Interviewer: The target is a helix-turn-helix protein from Weeksellaceae: MKPDYRQIYTDILTEKYPEKIQDQYIKHKIEHINNVMDILTINALIFGKHNHEPENQKLRSYDKSSILIILDYQRKNQMNNSQIANHFRLSRNTIAKWKKIYV

The starting minibinder is: GYRVDLINNTDDPFEVFAEEFPDDTLNVVVLDVDIPGSYVFIHIDLDGDPPDVRVFNFLRNPDGTLLTSTRVDVEVDEDDETVTVTIN

Predicted structure:
Amino acid sequence: MKPDYRQIYTDILTEKYPEKIQDQYIKHKIEHINNVMDILTINALIFGKHNHEPENQKLRSYDKSSILIILDYQRKNQMNNSQIANHFRLSRNTIAKWKKIYV
Amino acid sequence: GYRVDLINNTDDPFEVFAEEFPDDTLNVVVLDVDIPGSYVFIHIDLDGDPPDVRVFNFLRNPDGTLLTSTRVDVEVDEDDETVTVTIN
Repeated sequence: MKPDYRQIYTDILTEKYPEKIQDQYIKHKIEHINNVMDILTINALIFGKHNHEPENQKLRSYDKSSILIILDYQRKNQMNNSQIANHFRLSRNTIAKWKKIYV
Repeated sequence: GYRVDLINNTDDPFEVFAEEFPDDTLNVVVLDVDIPGSYVFIHIDLDGDPPDVRVFNFLRNPDGTLLTSTRVDVEVDEDDETVTVTIN
């Protein structure tokens, strides 16, 4: 017996994060889980990192893969920089900086 | 890595699965052996002080409805690298 992560993450979205149910990128990642990096990506998309520290220190930990996921989310949901920044608790300047580097 | 211990104070049989990730997070799944789709999922961010623990209790009755009488407690001991899950 082993965990059905596809069903687990679907249940979590449905019950606890209904605002993320419509996100086709999250749904696609859940349906195509193949390795531990896929689970890592889904955890970041659903939970984000929460701690009792200021979030400024966490902004430096975003790798290229996570940044591309966030920018793809913005494009698919037709969000402006302010909307995507609020969604992921980032600044508009961070989003603009990422777009200059990776797009 | 982290060890996960289960204290099961119920009559129901469970299996425990744990997976640690490079971003210092841990997923713990407690599966009901007898009831498909009945489980507890626990996401732990070990970078927090204290660690950020999120518990998603989807334990179910045999008819598929959520079992609301069960209490799940999670304790993280970073010195011993142990997570203890207690189901009451």

Designer: All structures and effects discussed here are computational predictions, and none is confirmed by experiment.

Interviewer: With the starting design as the template, what happens on changing E to R at position 19 and D to L at position 45?

Designer: E19 rests against the target's V36, and D45 against its K49. Predicted binding is sharply reduced, and no reliable pose emerges. Removing two acidic groups may suit this lysine-bearing surface poorly, but their effects cannot be separated.

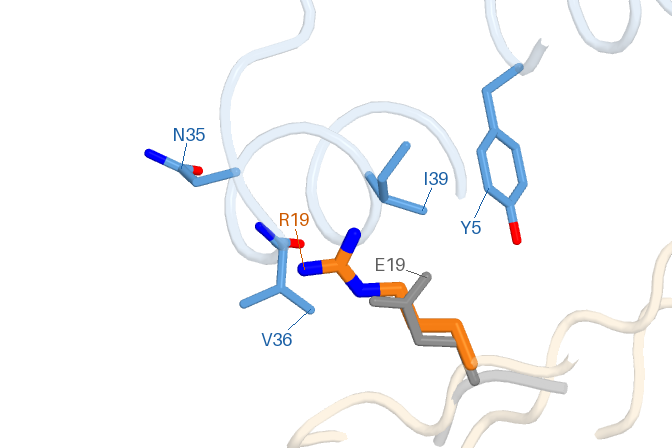
Overlay of E to R at position 19 near target Y5, V36 and I39, with the old side chain gray, the new one orange and target residues blue. Throughout, dashed lines are the polar contacts of just the one model drawn; the text goes by what most predictions agree on, which may be fewer bonds.

Interviewer: What about F to L at position 58?

Designer: This loop phenylalanine lies against D11, I12 and E15 on a target helix. The modelled interface deteriorates severely, leaving the binder's placement uncertain. Leucine is also hydrophobic, so the ring's size and flat face probably matter.

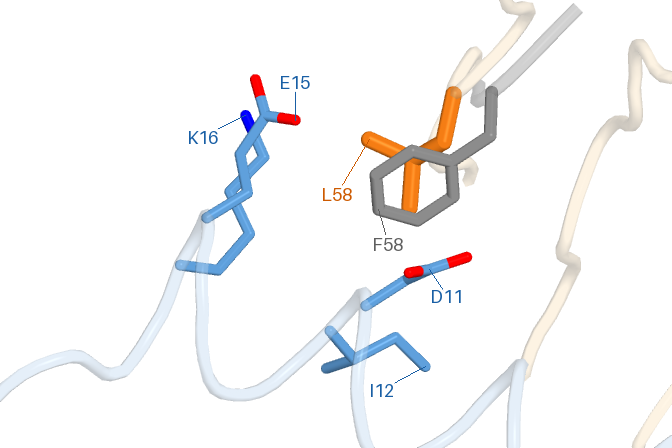
Overlay of F to L at position 58 beside target D11, I12 and E15.

Interviewer: And F to M at position 17?

Designer: F17 covers the target's first residues, M1, K2 and P3. Predicted affinity decreases greatly, with no dependable pose. Flexible methionine may be a poor substitute for a rigid ring against proline.

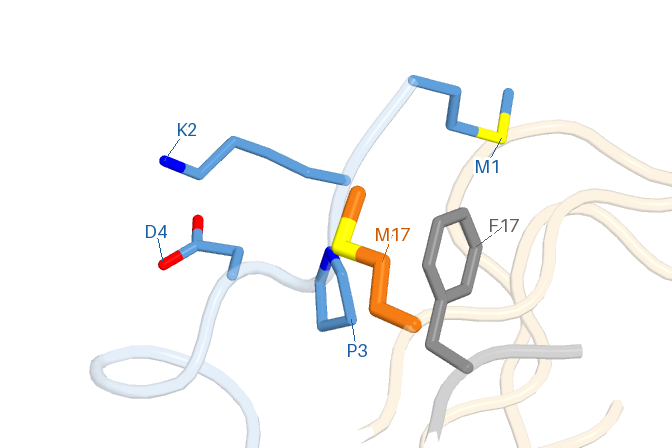
Overlay of F to M at position 17 beside target M1, K2 and P3.

Interviewer: The next step pairs H to N at position 43 with F to N at position 56.

Designer: H43 contacts target N43 and F47, while F56 sits among target I12, K16, Y17 and F47. The pair is predicted to destabilize the complex strongly, and the docking becomes uncertain. Two small polar side chains presumably cover F47 poorly, though either could be responsible.

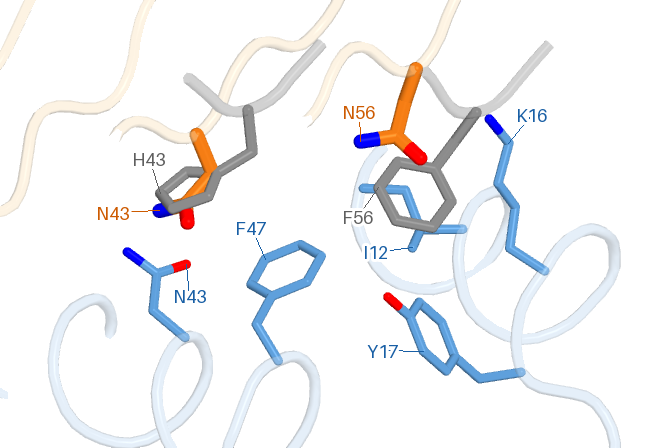
H to N at position 43 and F to N at position 56, with target I12, Y17, N43 and F47.

Interviewer: How does F to R at position 21 fare?

Designer: F21 nestles against the target's V36, I39 and L40. Predicted binding is greatly reduced, and no convincing arrangement remains. Burying a charge on that hydrophobic patch would likely be costly.

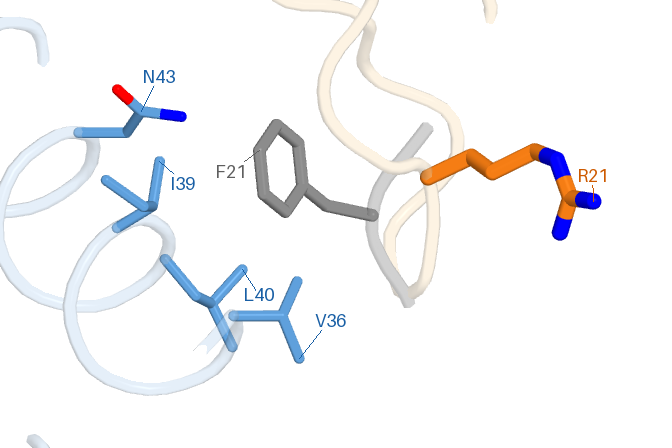
Overlay of F to R at position 21 beside target V36, I39 and L40.

Interviewer: Take D to E at position 23 together with V to R at position 33.

Designer: D23 touches target L40 and hydrogen-bonds through its backbone to target K49, whereas V33 only grazes target M1. The modelled interface deteriorates. E23 holds no lasting contact, R33 stays marginal, and the binder shifts, pulling its F17 off target M1 and K2. Glutamate may be too long for this loop, but arginine could contribute.

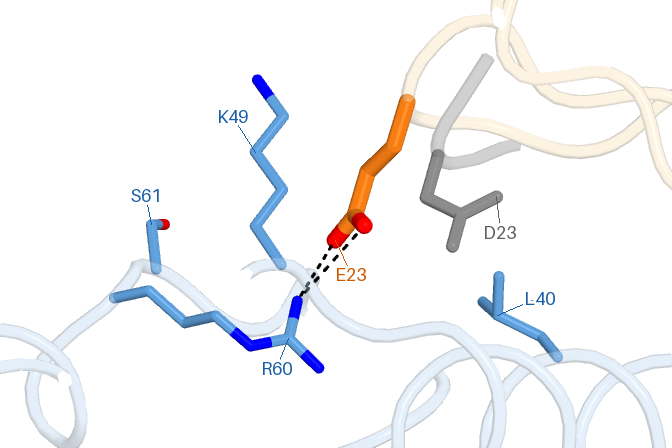
D to E at position 23, with target L40 and K49.

Interviewer: What does L to D at position 31 do?

Designer: L31 lies over target M1, K2 and P3. Predicted affinity decreases. Aspartate makes no stable contact, and although binder E19 gains a hydrogen bond to target Y5, binder F17 and V29 lose some packing. A short, charged group probably breaks up this nonpolar cluster. The template is still the starting design.

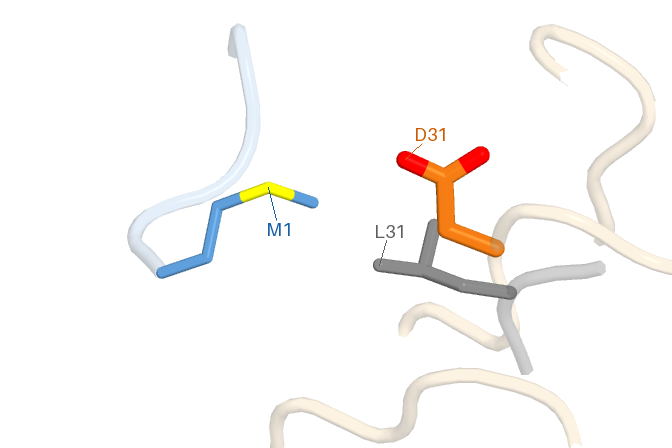
Overlay of L to D at position 31 near target M1.

Interviewer: Now E to V at position 15 and D to V at position 32?

Designer: Both acids merely brush target M1. The modelled interface improves, and this variant becomes the template. The valines hardly touch M1 either, while elsewhere binder D45 gains a hydrogen bond to the backbone of target H50. Valine suits β-strands and might steady the sheet, but local contacts don't explain the gain, and neither mutation can be credited alone.

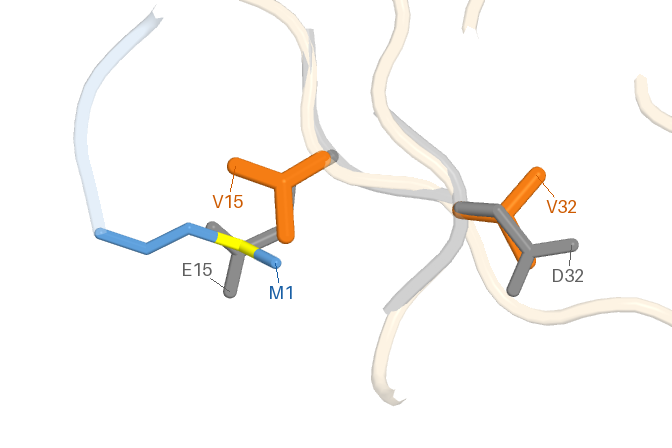
Overlay of E to V at position 15 and D to V at position 32 near target M1.

Interviewer: What follows from Y to I at position 2 with F to Y at position 41?

Designer: Y2 has no regular contact with the target, while F41 is surrounded by target I8, Y9, I12 and F47. Predicted binding is markedly reduced. Binder I2 stays out of the interface and Y41 keeps only I8 and I12, while the binder's D23 and T25 leave target K49. The added hydroxyl may fit this hydrophobic site badly, although an effect of position 2 on the fold remains possible.

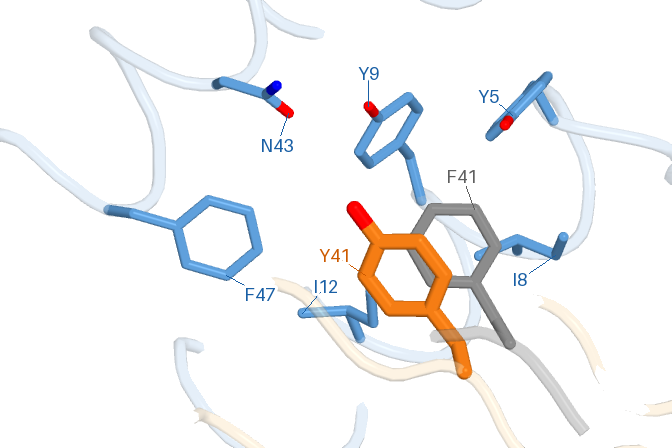
F to Y at position 41 among target I8, Y9, I12 and F47.

Interviewer: Consider F to L at position 21 plus H to R at position 43.

Designer: F21 covers target V36, I39 and L40, and H43 meets target N43 and F47. Together the mutations are predicted to destabilize the complex severely, with no trustworthy pose. Leucine may underfill one site while arginine crowds the other.

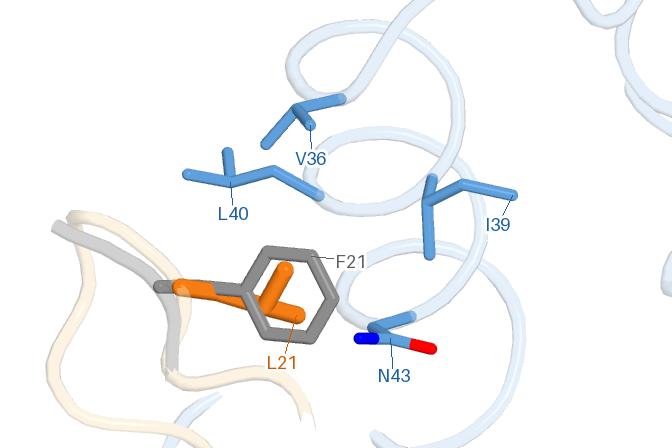
Overlay of F to L at position 21 beside target V36, I39 and L40.

Interviewer: And F to D at position 17 with F to V at position 41?

Designer: The first ring contacts target M1, K2 and P3, the second target I8, Y9, I12 and F47. Predicted affinity decreases steeply, and the binder has no clear placement. Losing both rings probably removes too much nonpolar surface, though their shares are unknown.

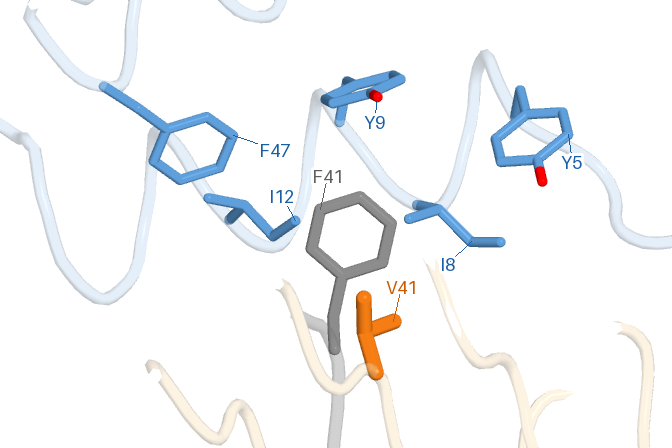
F to V at position 41, with target I8, Y9, I12 and F47.

Interviewer: What happens with L to D at position 46?

Designer: L46, in a loop, makes only glancing contact with target N93. The modelled interface deteriorates. Aspartate finds no steady partner, and target K49 loses its salt bridge to binder D45 and its packing with binder D23 and T25. Leucine may help position the loops around that lysine.

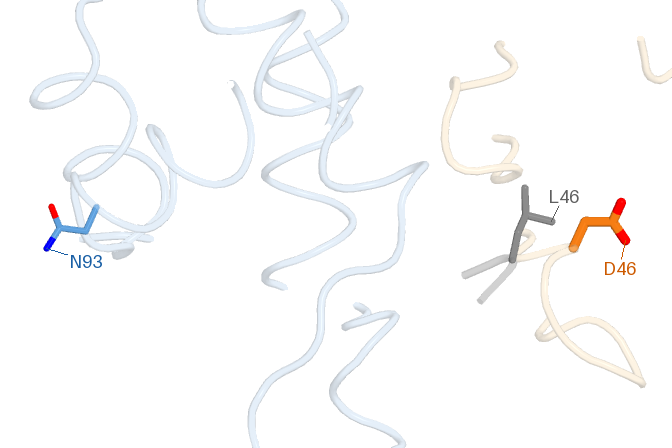
L to D at position 46 near target N93.

Interviewer: How about E to L at position 78?

Designer: E78 forms a salt bridge with target R92. Predicted binding is improved, so this mutation joins the two valines in the template. Leucine now packs against R92. Arginine's hydrocarbon stem can accept a nonpolar partner, and an exposed salt bridge may be worth little in competition with water.

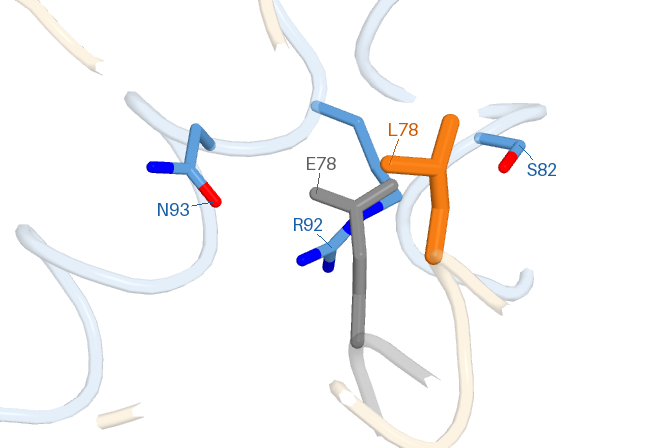
E to L at position 78 beside target R92.

Interviewer: The next mutation is D to I at position 24.

Designer: D24 touches target N93 and forms a salt bridge with target K97. The change is predicted to destabilize the complex. Isoleucine contacts target L40 instead, and the binder moves. Its F17 and E19 gain contacts, but P22 and D23 leave L40, and D23 loses its backbone bond to target K49. The charge pair may help hold the binder in register.

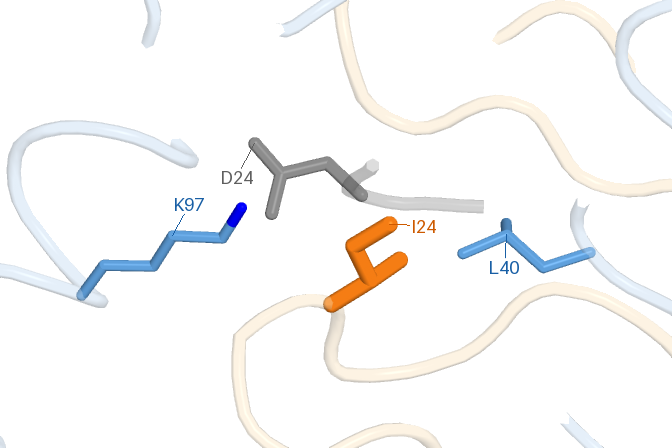
Overlay of D to I at position 24, with target L40 and K97.

Interviewer: What about G to N at position 48?

Designer: This loop glycine just skims target H50. Predicted affinity decreases. Asparagine makes no persistent contact, and binder D45 loses its packing on H50 and its bond to that residue's backbone. The loop may need glycine's conformational freedom.

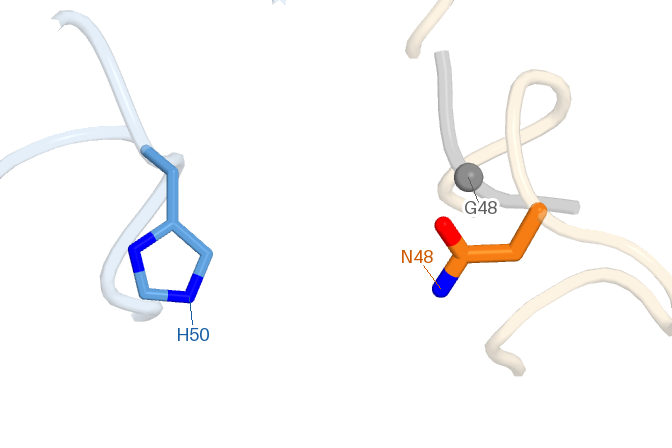
G to N at position 48 near target H50.

Interviewer: And G to Q at position 48?

Designer: Starting from the same light contact with target H50, predicted binding is reduced. Glutamine finds no lasting partner, and binder D45 loses the same H50 contacts, plus its packing on target K49. Both results suggest that a side chain here disturbs the loop.

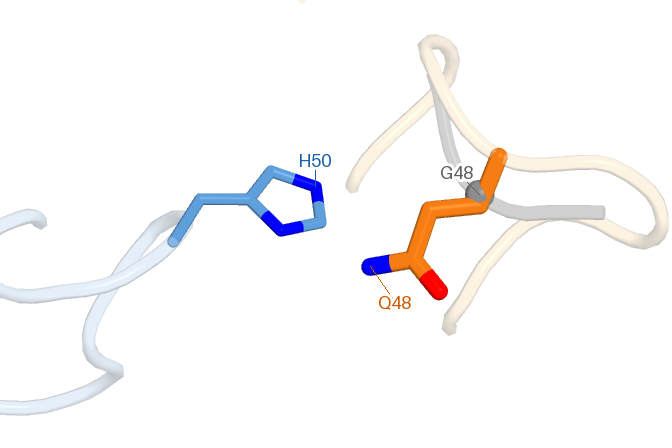
Overlay of G to Q at position 48 near target H50.

Interviewer: What comes of F to L at position 21 with P to L at position 22?

Designer: F21 spans target V36, I39 and L40, and P22 also leans on L40. The modelled interface deteriorates considerably. L21 no longer reaches V36, and L22 only grazes target M37 and L40. Binder F17 gains target M1, but binder D23 and D45 lose contacts with target K49 and H50, respectively. A smaller anchor and a looser loop could both contribute.

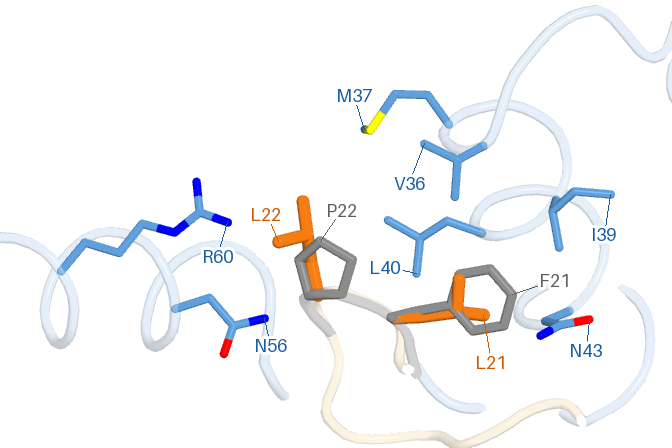
F to L at position 21 and P to L at position 22, with target V36, M37, I39 and L40.

Interviewer: How does D to Q at position 24 do?

Designer: The aspartate contacts target N93 and pairs with target K97. Predicted affinity decreases. Glutamine instead lies against target S61 and hydrogen-bonds to its backbone, while binder D23 loses packing on target K49 and binder D45 leaves target H50. As with isoleucine, a new contact apparently fails to replace the charge pair.

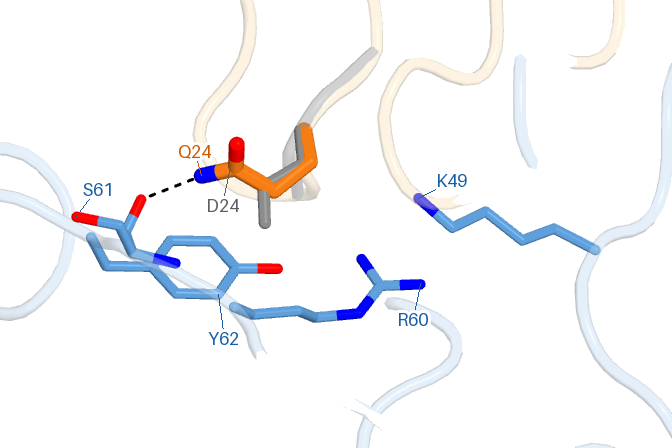
Overlay of D to Q at position 24, with target K49 and S61.

Interviewer: And D to T at position 52 with F to L at position 56?

Designer: D52 rests on target H50, and F56 on target I12, K16, Y17 and F47. The pair is predicted to destabilize the complex. T52 has no consistent contact, L56 misses Y17, binder D45 releases H50, and binder V29 leaves target I8. Thinner packing at either site could be the cause.

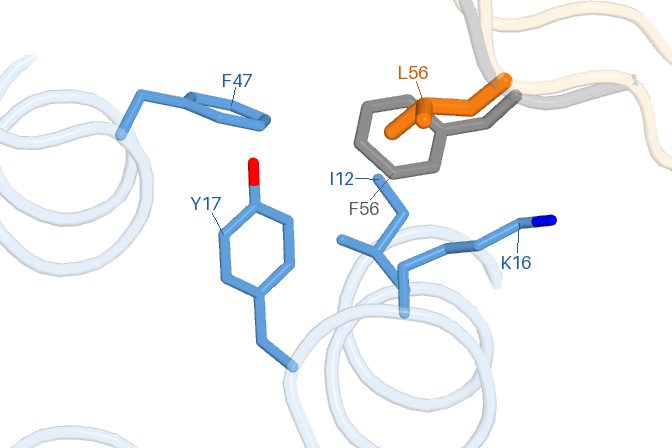
F to L at position 56 among target I12, K16, Y17 and F47.

Interviewer: Which design comes out best overall?

Designer: The template carrying E to V at position 15, D to V at position 32 and E to L at position 78. Its interface is confidently modelled, and predicted binding is greatly improved over the start. Its sequence is: GYRVDLINNTDDPFVVFAEEFPDDTLNVVVLVVDIPGSYVFIHIDLDGDPPDVRVFNFLRNPDGTLLTSTRVDVEVDLDDETVTVTIN

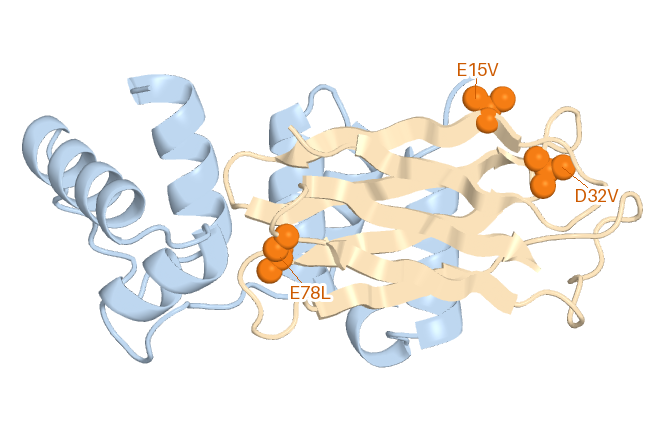
The final complex, with the target pale blue, the binder pale orange and the mutated side chains as orange spheres.

Interviewer: So what does this target want from a binder?

Designer: The predictions favor a sheet that presents aromatic rings to the target's hydrophobic patches. Binder F17 and L31 cover the area around target P3, F21 covers V36, I39 and L40, and F58 lies over I12. Binder F41, H43 and F56 surround target F47, though the evidence for these three comes from paired mutations.

Around that core, they favor short acidic side chains: binder D24 facing target K97, and D23 and D45 beside target K49, with D45 also holding H50. Binder L46 and G48 appear to support that arrangement. Leucine at position 78 is preferred against target R92, which still has a salt bridge from binder E81, and the valines at 15 and 32 are favored as a pair.

They argue against shrinking the aromatic anchors, putting charge on the nonpolar patches, neutralizing position 24, or disturbing the loops that hold the target's K49 and H50.